Designing a minibinder for a Halococcus CARDB domain-containing protein

How does a binder cover oily side chains without stranding the polar groups beside them? That is the problem posed by this CARDB domain-containing protein from Halococcus. The strands and loops of the site mix hydrophobic residues with carboxylates and hydroxyls, which need new partners when they lose their water.

Target sequence: MSGLVENTGNDVLRLPEARVSFYDSEDSILTSTTTSIAFLKPGTQWEIHAPYLDEKEPARGEIEITSADTFQTELGIPDSLKVAEENLNSGEEPTLSLRIENTSDSAVSPSAFCVFYDGDGIALGDGLDSLEQLPAGESWQTSLEYIAYSTQDATRISDYDLYATTL

Starting binder, a helical miniprotein of 86 residues: LRKELLELLKGDGGIFFYSFLKEIDSSEEFYELFKESVEESDLSENVKKKALERFKKEVIDPYDEGKISEKKLRHGTLKMFRDFIL

This is the structural model for those sequences.
């Protein structure tokens, strides 16, 4: 089963959790599961793929965002980092290729996150990577790789948003 | 084990959990970590079985067959934890 949930608020959601619930024809709950994505910008729809794994056939499913923090500011890159290279590679195995520089005077431990979108701006999944102890002035070359279940079409990815943090 | 892993899953978009996964040396260890967590969960026995089958089919076996990278093994494992353990 797939379905859409939307961030109808004014803030970027941080690691939103969504519940997928399946019901029988008498509106009794059969099962529910939870999933999440790295972030979800205001007005963005998220396409959730939740397999129904129980034997009894559901009559109806519901999807709702059940838990989320918010970012109080726009998504960004910390002052200690600079994204020197940033390339989306579309296709059967989408990636976001990055080169991230530590522009500060001390070692940092960077983390990078992205959310991948289709051509209509629907969020389809995320990517992440991290590095411990990137020395001052040095660069980190990495790729954030989209992964999906085999029933999902990765070739739909055509856009992204990037966010980074440091420890 | 499961409580500690849940805290890592919720930390900084799952990055603490992803970093933990970087210290695991084999796909067998990835599988056993997920299996142990599923077995400790409140999921029904049928869902537990199907979750393990899906993890093997979608992540472990493709990695063992050389079809996906170590990064995809880690990210795919994170996805499985998000979908079944979180």
């Amino acid at each position: 089963m797939s379905g859409l949930v939307e961030n109808t608020g004014n803030d970027v959601l941080r690691l939103p959790e969504a519940r997928v619930s399946f019901y029988d024809s008498e509106d009794s709950i059969l099962t529910s599961t939870t999933t999440s994505i790295a972030f979800l910008k205001p007005g963005t729809q998220w396409e959730i793929h939740a397999p129904y794994l129980d034997e009894k056939e559901p009559a109806r499913g519901e999807i709702e965002i059940t838990s989320a923090d918010t970012f109080q500011t726009e998504l960004g890159i910390p002052d200690s980092l600079k994204v020197a290279e940033e390339n989306l590679n579309s296709g059967e195995e989408p990636t976001l290729s990055l080169r991230i520089e530590n522009t500060s005077d001390s070692a940092v431990s960077p983390s990078a996150f992205c959310v991948f979108y289709d051509g209509d701006g629907i969020a389809l999944g995320d990517g992440l990577d991290s590095l411990e102890q990137l020395p001052a002035g040095e660069s980190w070359q990495t790729s954030l790789e989209y992964i999906a279940y085999s029933t999902q079409d990765a070739t739909r990815i055509s856009d992204y948003d990037l966010y980074a943090t440091t420890l | 084990l499961r409580k500690e892993l849940l805290e890592l899953l919720k930390g900084d978009g799952g990055i603490f959990f992803y970093s933990f996964l970087k210290e695991i040396d084999s796909s067998e260890e990835f599988y056993e970590l997920f299996k142990e967590s599923v077995e400790e969960s409140d999921l029904s026995e049928n869902v537990k079985k199907k979750a393990l089958e899906r993890f093997k089919k979608e992540v472990i076996d493709p990695y063992d067959e050389g079809k996906i990278s170590e990064k995809k093994l880690r990210h795919g494992t994170l996805k499985m934890f998000r979908d079944f353990i979180l």

All structures here are computer models, and the effects on binding are predicted from them rather than measured. Each design is made from, and compared with, the best one so far, called the parent. Substitutions carry forward only when a design becomes the parent.

Design 1. G14W, I15S and S19H alter the binder's helix 2 and the preceding loop. I15 rests against target S111, F113, L128 and S130, while G14 grazes target L128 and S19 target S130. The set is predicted to weaken binding. W14 and H19 gain contacts, but S15 loses target F113 and L128, suggesting that the gains cannot replace isoleucine's packing.

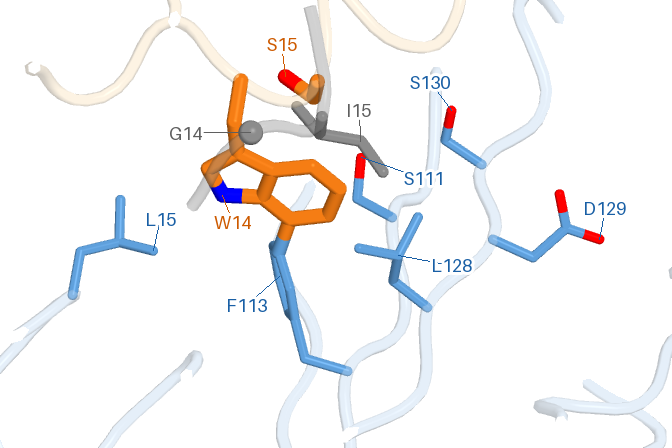
I15S and G14W near target L15, F113 and L128, with old side chains gray, new ones orange and target residues blue. Only one of the repeated predictions is pictured each time, with dashes for its possible hydrogen bonds; the text goes by what most predictions agree on, which may be fewer bonds.

Design 2. I15F changes the same isoleucine, alongside A51E in helix 4 and L78F and K79A in helix 5. A51 brushes target L53, L78 meets target L128, and K79 lies against target A148 and Y149. Predicted binding weakens greatly. The binder cannot be placed reliably, so there are no new contacts to explain why.

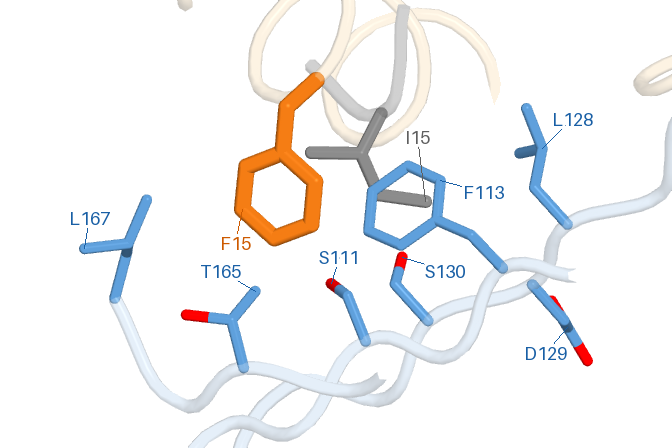
I15F with target S111, F113, L128 and S130.

Design 3. S19M comes with N46F and R54L in helix 4. S19 skims target S130, N46 hydrogen-bonds to the backbone of target L53, and R54 lies against target P51 and Y149. The trio is predicted to strengthen binding greatly, and this becomes the parent. M19 reaches target L167, and F46 meets target D54 and E55. L54 keeps arginine's partners, perhaps covering their rings without the cost of burying a charge.

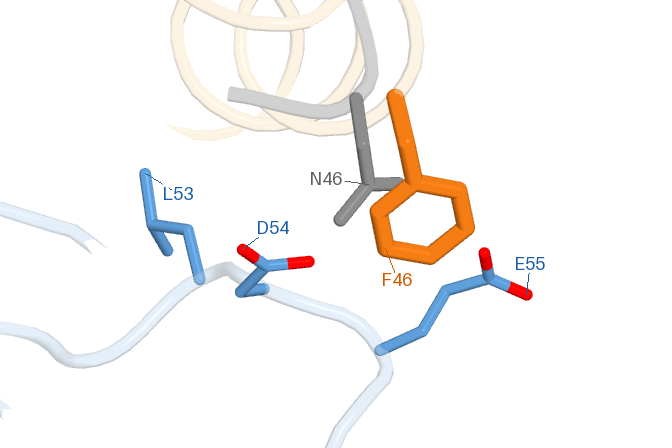
N46F beside target L53, D54 and E55.

Design 4. D12E, F16L and F46N change a loop aspartate paired with target R14, a helix 2 ring against target L167, and the ring beside target D54 and E55. Predicted binding holds steady. E12 keeps the salt bridge and picks up target L167 as L16 lets go, while N46 still meets target E55. Neither ring appears essential.

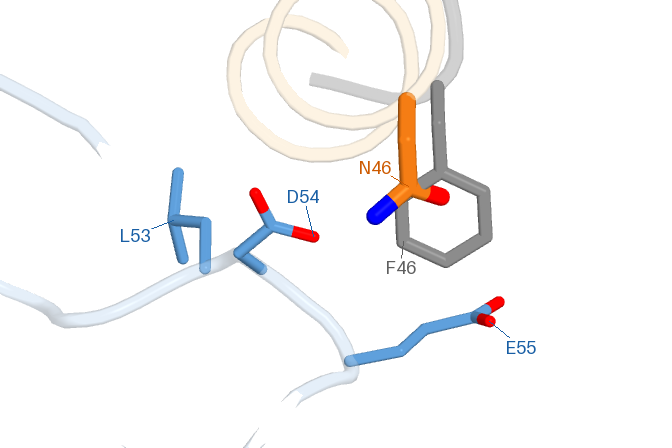
F46N beside target L53, D54 and E55.

Design 5. V47M, E58S, S69N and K72Y run from helix 4 to helix 5. V47 touches target L53 and D54, and E58 lies on target Y149 and hydrogen-bonds to target S150. S69 bonds to target E145, and K72 pairs with target E93. Together they are predicted to weaken binding sharply. M47 and N69 keep their partners, so suspicion falls on S58 losing its hydrogen bonds or Y72 trading a salt bridge for target I147.

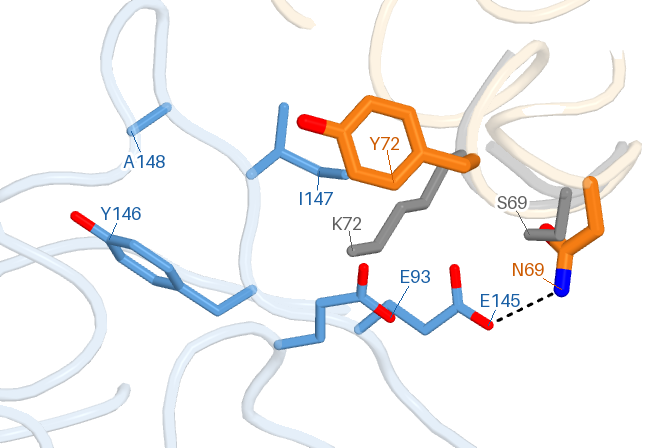
K72Y and S69N near target E93, E145 and I147.

Design 6. D12W replaces the partner of target R14, and K71S shortens a helix 5 lysine that engages target D129, T142, S143 and E145. Binding is predicted to stay about the same. W12 spreads over target R14, Y163, T165 and L167, while S71 bonds only to target E145. New packing may offset the lost polar contacts.

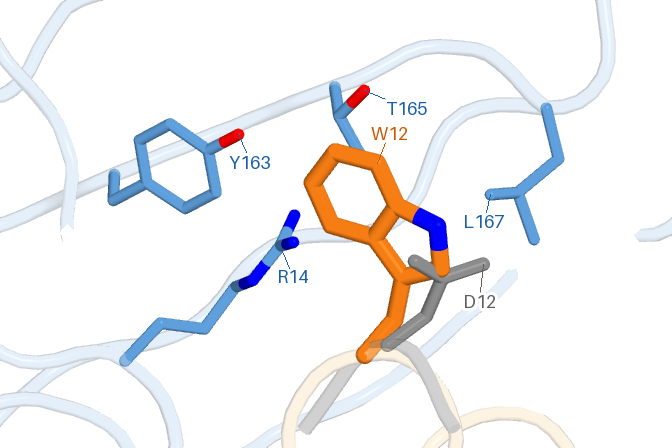
D12W with target R14, Y163, T165 and L167.

Design 7. K10R, G13Q, I15Y and D83L come together. K10 in helix 1 and loop residue G13 lightly touch the area around target L15, I15 covers target F113 and L128, and D83 in helix 5 hydrogen-bonds to target T35 and Y149. Much weaker binding is predicted. Y15 shifts to target S130 and L167, and L83 cannot make side-chain hydrogen bonds. Either change could be responsible.

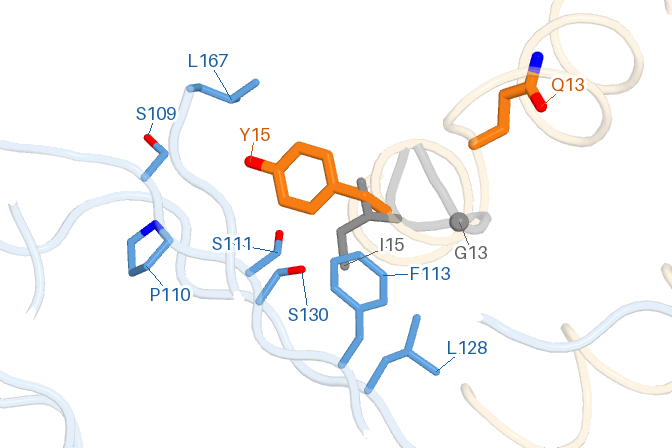
I15Y and G13Q near target F113, L128, S130 and L167.

Design 8. F46N, beside target D54 and E55, is paired with H75Y in helix 5. H75 hydrogen-bonds to target D126 and the target E145 backbone, and nestles against target G127, L128 and I147. The pair is predicted to weaken binding. Y75 keeps most contacts but loses the bond to target E145. Since design 4 tolerates F46N, the bulkier tyrosine is the likelier cause.

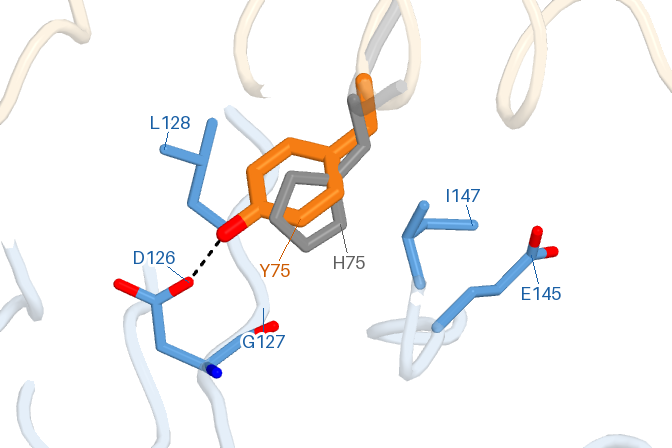
H75Y among target D126, L128, E145 and I147.

Design 9. K57R alters a helix 4 residue just reaching target S150, and R82L replaces a helix 5 arginine bonded to target S36 and D126. The prediction hardly moves. R57 finds no lasting partner, and L82 settles against target L15. The old salt bridge seems dispensable, or else the new packing compensates.

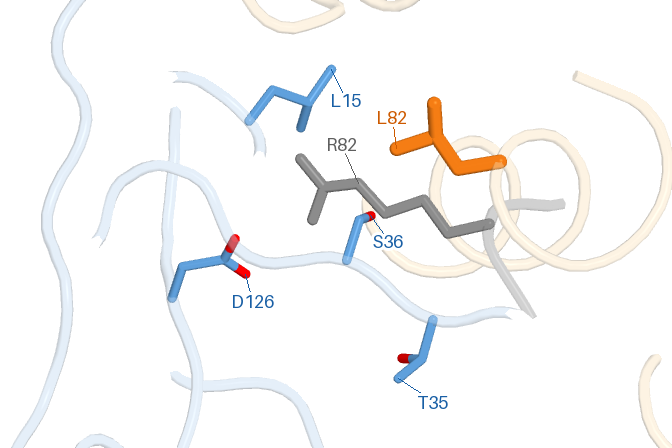
R82L near target L15, S36 and D126.

Design 10. F46S, H75R and G76R change the ring beside target D54 and E55, the histidine bonded to target D126, and a helix 5 glycine grazing target I147. Predicted binding is essentially unchanged. S46 makes little contact, R75 forms a salt bridge with target D126, and both arginines lie against target I147. Arginine plausibly reproduces histidine's mix of bonding and packing.

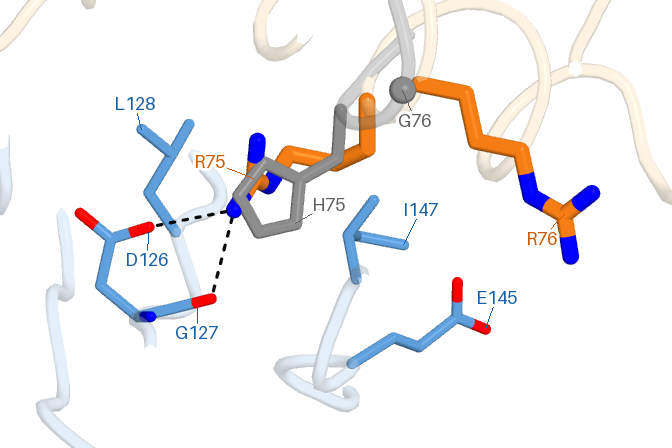
H75R and G76R with target D126, L128 and I147.

Design 11. D12F, M19E and G76K alter residues next to target R14, L167 and I147, respectively, while L86F changes the last residue, which touches target E17 and T34. The set is predicted to leave binding much as it is. F12 loses the salt bridge and F86 disengages, but E19 bonds to target S130 and K76 meets target I147. Losses and gains may cancel.

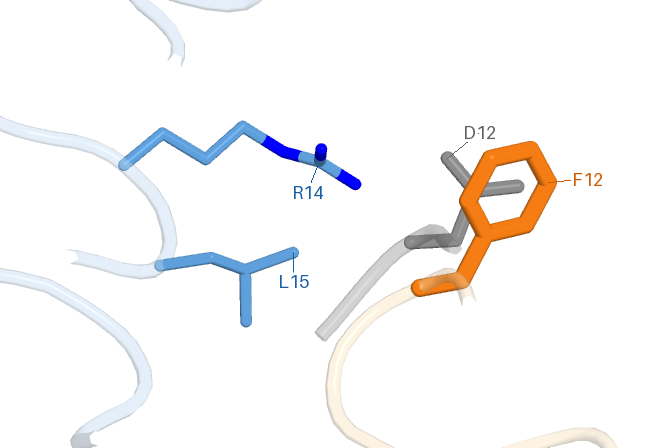
D12F near target R14 and L15.

Design 12. F16Q and L78V change hydrophobic residues in helices 2 and 5 that lean on target L167 and L128, respectively. No clear shift in binding is predicted. Neither replacement keeps a lasting contact, which suggests that both original contacts contribute little.

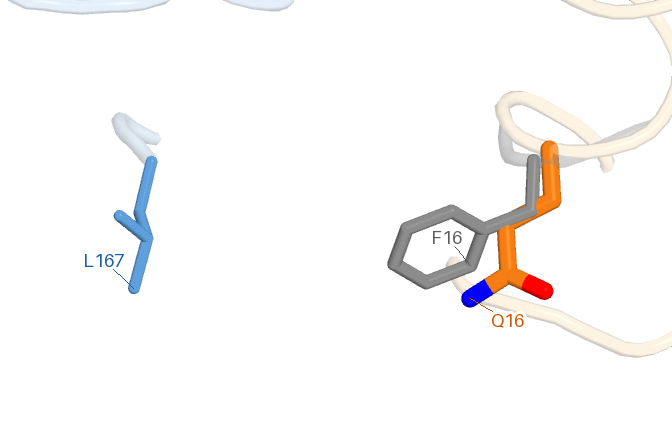
F16Q beside target L167.

Design 13. I15Q, K57Y, H75I and R82H revisit the isoleucine on target F113 and L128, the lysine near target S150, and two partners of target D126. This combination is predicted to weaken binding. Q15 bonds to target S111 but leaves target L128, and Y57 stays peripheral. Neither I75 nor H82 bonds to target D126, so a stranded carboxylate may compound the poorer packing.

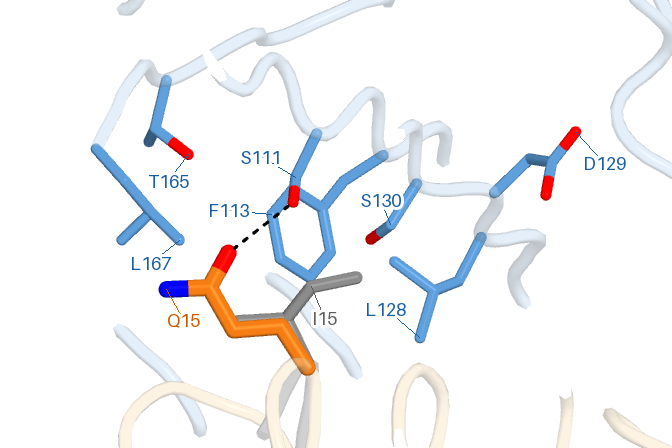
I15Q with target S111, F113 and L128.

Design 14. K22S and K72L replace lysines in helices 2 and 5 that form salt bridges with target D129 and E93, respectively. Predicted binding stays level. S22 loses contact, while L72 lies against target E145 and I147. These bridges may be worth little, as is common when water competes for the charges.

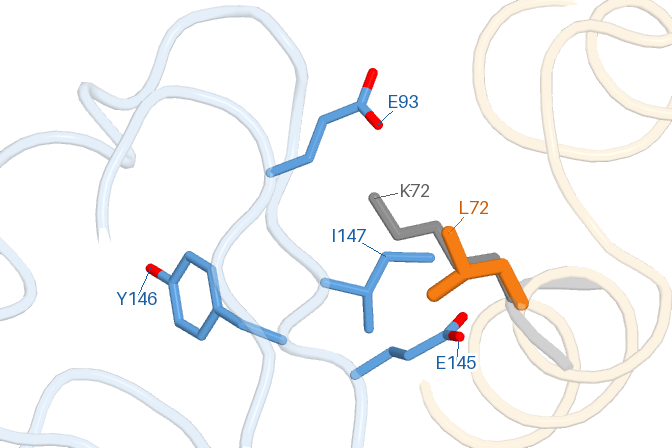
K72L near target E93, E145 and I147.

Design 15. M19H, V47M and F84S touch three helices. M19 meets target L167, V47 target L53 and D54, and F84 target P51 and L53. The design is predicted to bind about as well as the parent. M47 shifts to target T31 and D54, and S84 disengages. H19 bonds to target S130 and reaches target L131 and E132, possibly making up the difference.

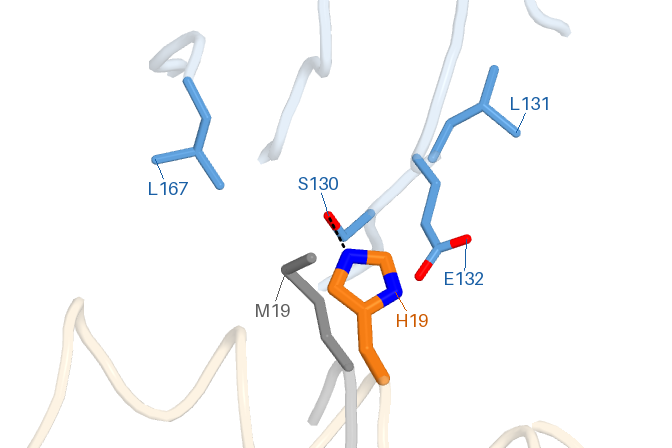
M19H with target S130, L131, E132 and L167.

Design 16. A51V in helix 4 and G76A in helix 5 enlarge small residues that only skim target L53 and I147, respectively. The pair is predicted to strengthen binding, making this the parent. V51 now sits against target L53, while A76 still makes little contact. Valine may fill a gap, and alanine may steady the helix better than glycine, though their effects are not separated.

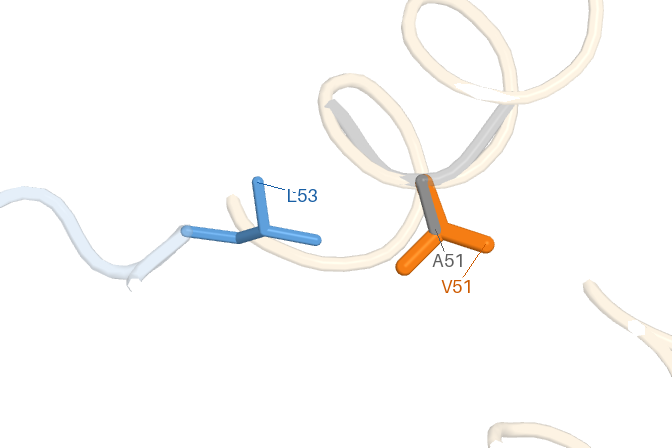
A51V beside target L53.

Design 17. L1M, D12E, K71R and M80F change two loop positions and two in helix 5. In this parent only K71 has lasting contacts, with target D129, T142, S143 and E145. Stronger binding is predicted, and the design becomes the parent. R71 forms a salt bridge with target E145, and F80 meets target Y149. These are the likeliest contributors, since M1 stays clear and E12 only brushes target L167.

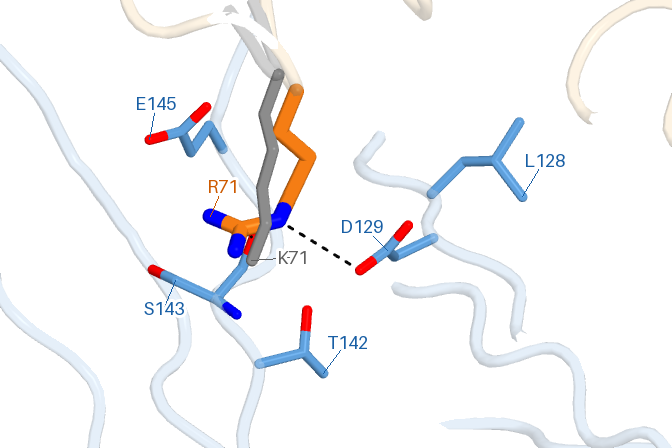
K71R among target D129, T142, S143 and E145.

Design 18. S37Q changes a helix 3 residue without a target partner, S69D the loop serine bonded to target E145, and D83L the aspartate against target T34 and T35. These substitutions are predicted to weaken binding greatly. D69 loses the hydrogen bond, and L83 moves to target Y149. Repulsion from target E145, or a poor match between leucine and the threonines, could explain the drop.

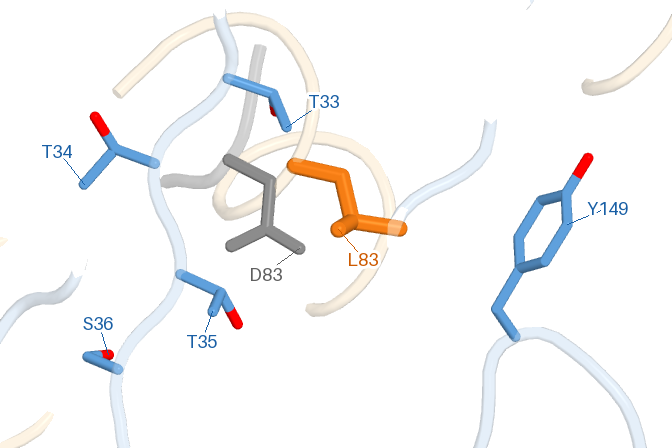
D83L near target T34, T35 and Y149.

The best overall is design 17, which carries L1M, D12E, S19M, N46F, A51V, R54L, K71R, G76A and M80F. Its interface is modelled with confidence, and it is predicted to bind far more strongly than the starting binder.

Final sequence: MRKELLELLKGEGGIFFYMFLKEIDSSEEFYELFKESVEESDLSEFVKKKVLELFKKEVIDPYDEGKISERKLRHATLKFFRDFIL

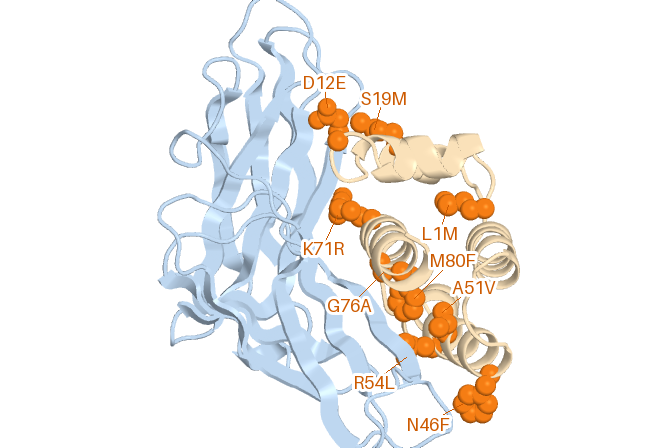
The final complex, with the target pale blue, the binder pale orange and side chains that differ from the start shown as orange spheres.

What does this target want from a binder? Because substitutions come in groups, preferences at single positions are inferences. The predictions favor hydrophobic cover in two places. One is target F113 and L128, met by binder I15: every design with serine, phenylalanine, tyrosine or glutamine there fares worse. The other is target P51, L53 and Y149, where the favored designs bring leucine at binder position 54, valine at 51 and phenylalanine at 80. Nearby, alanine at 76 suits target I147.

Around that packing, the predictions favor polar partners. Binder position 75 suits histidine or arginine beside target D126, while S69 and R71 engage target E145, E58 bonds to target S150, and D83 lies against target T34 and T35. Binder positions 12, 16, 19, 22 and 46 appear more forgiving. The changes to avoid, on these predictions, are replacing I15, putting tyrosine or isoleucine at 75 or leucine at 83, and, more tentatively, shortening E58 or placing an acid at 69 next to target E145.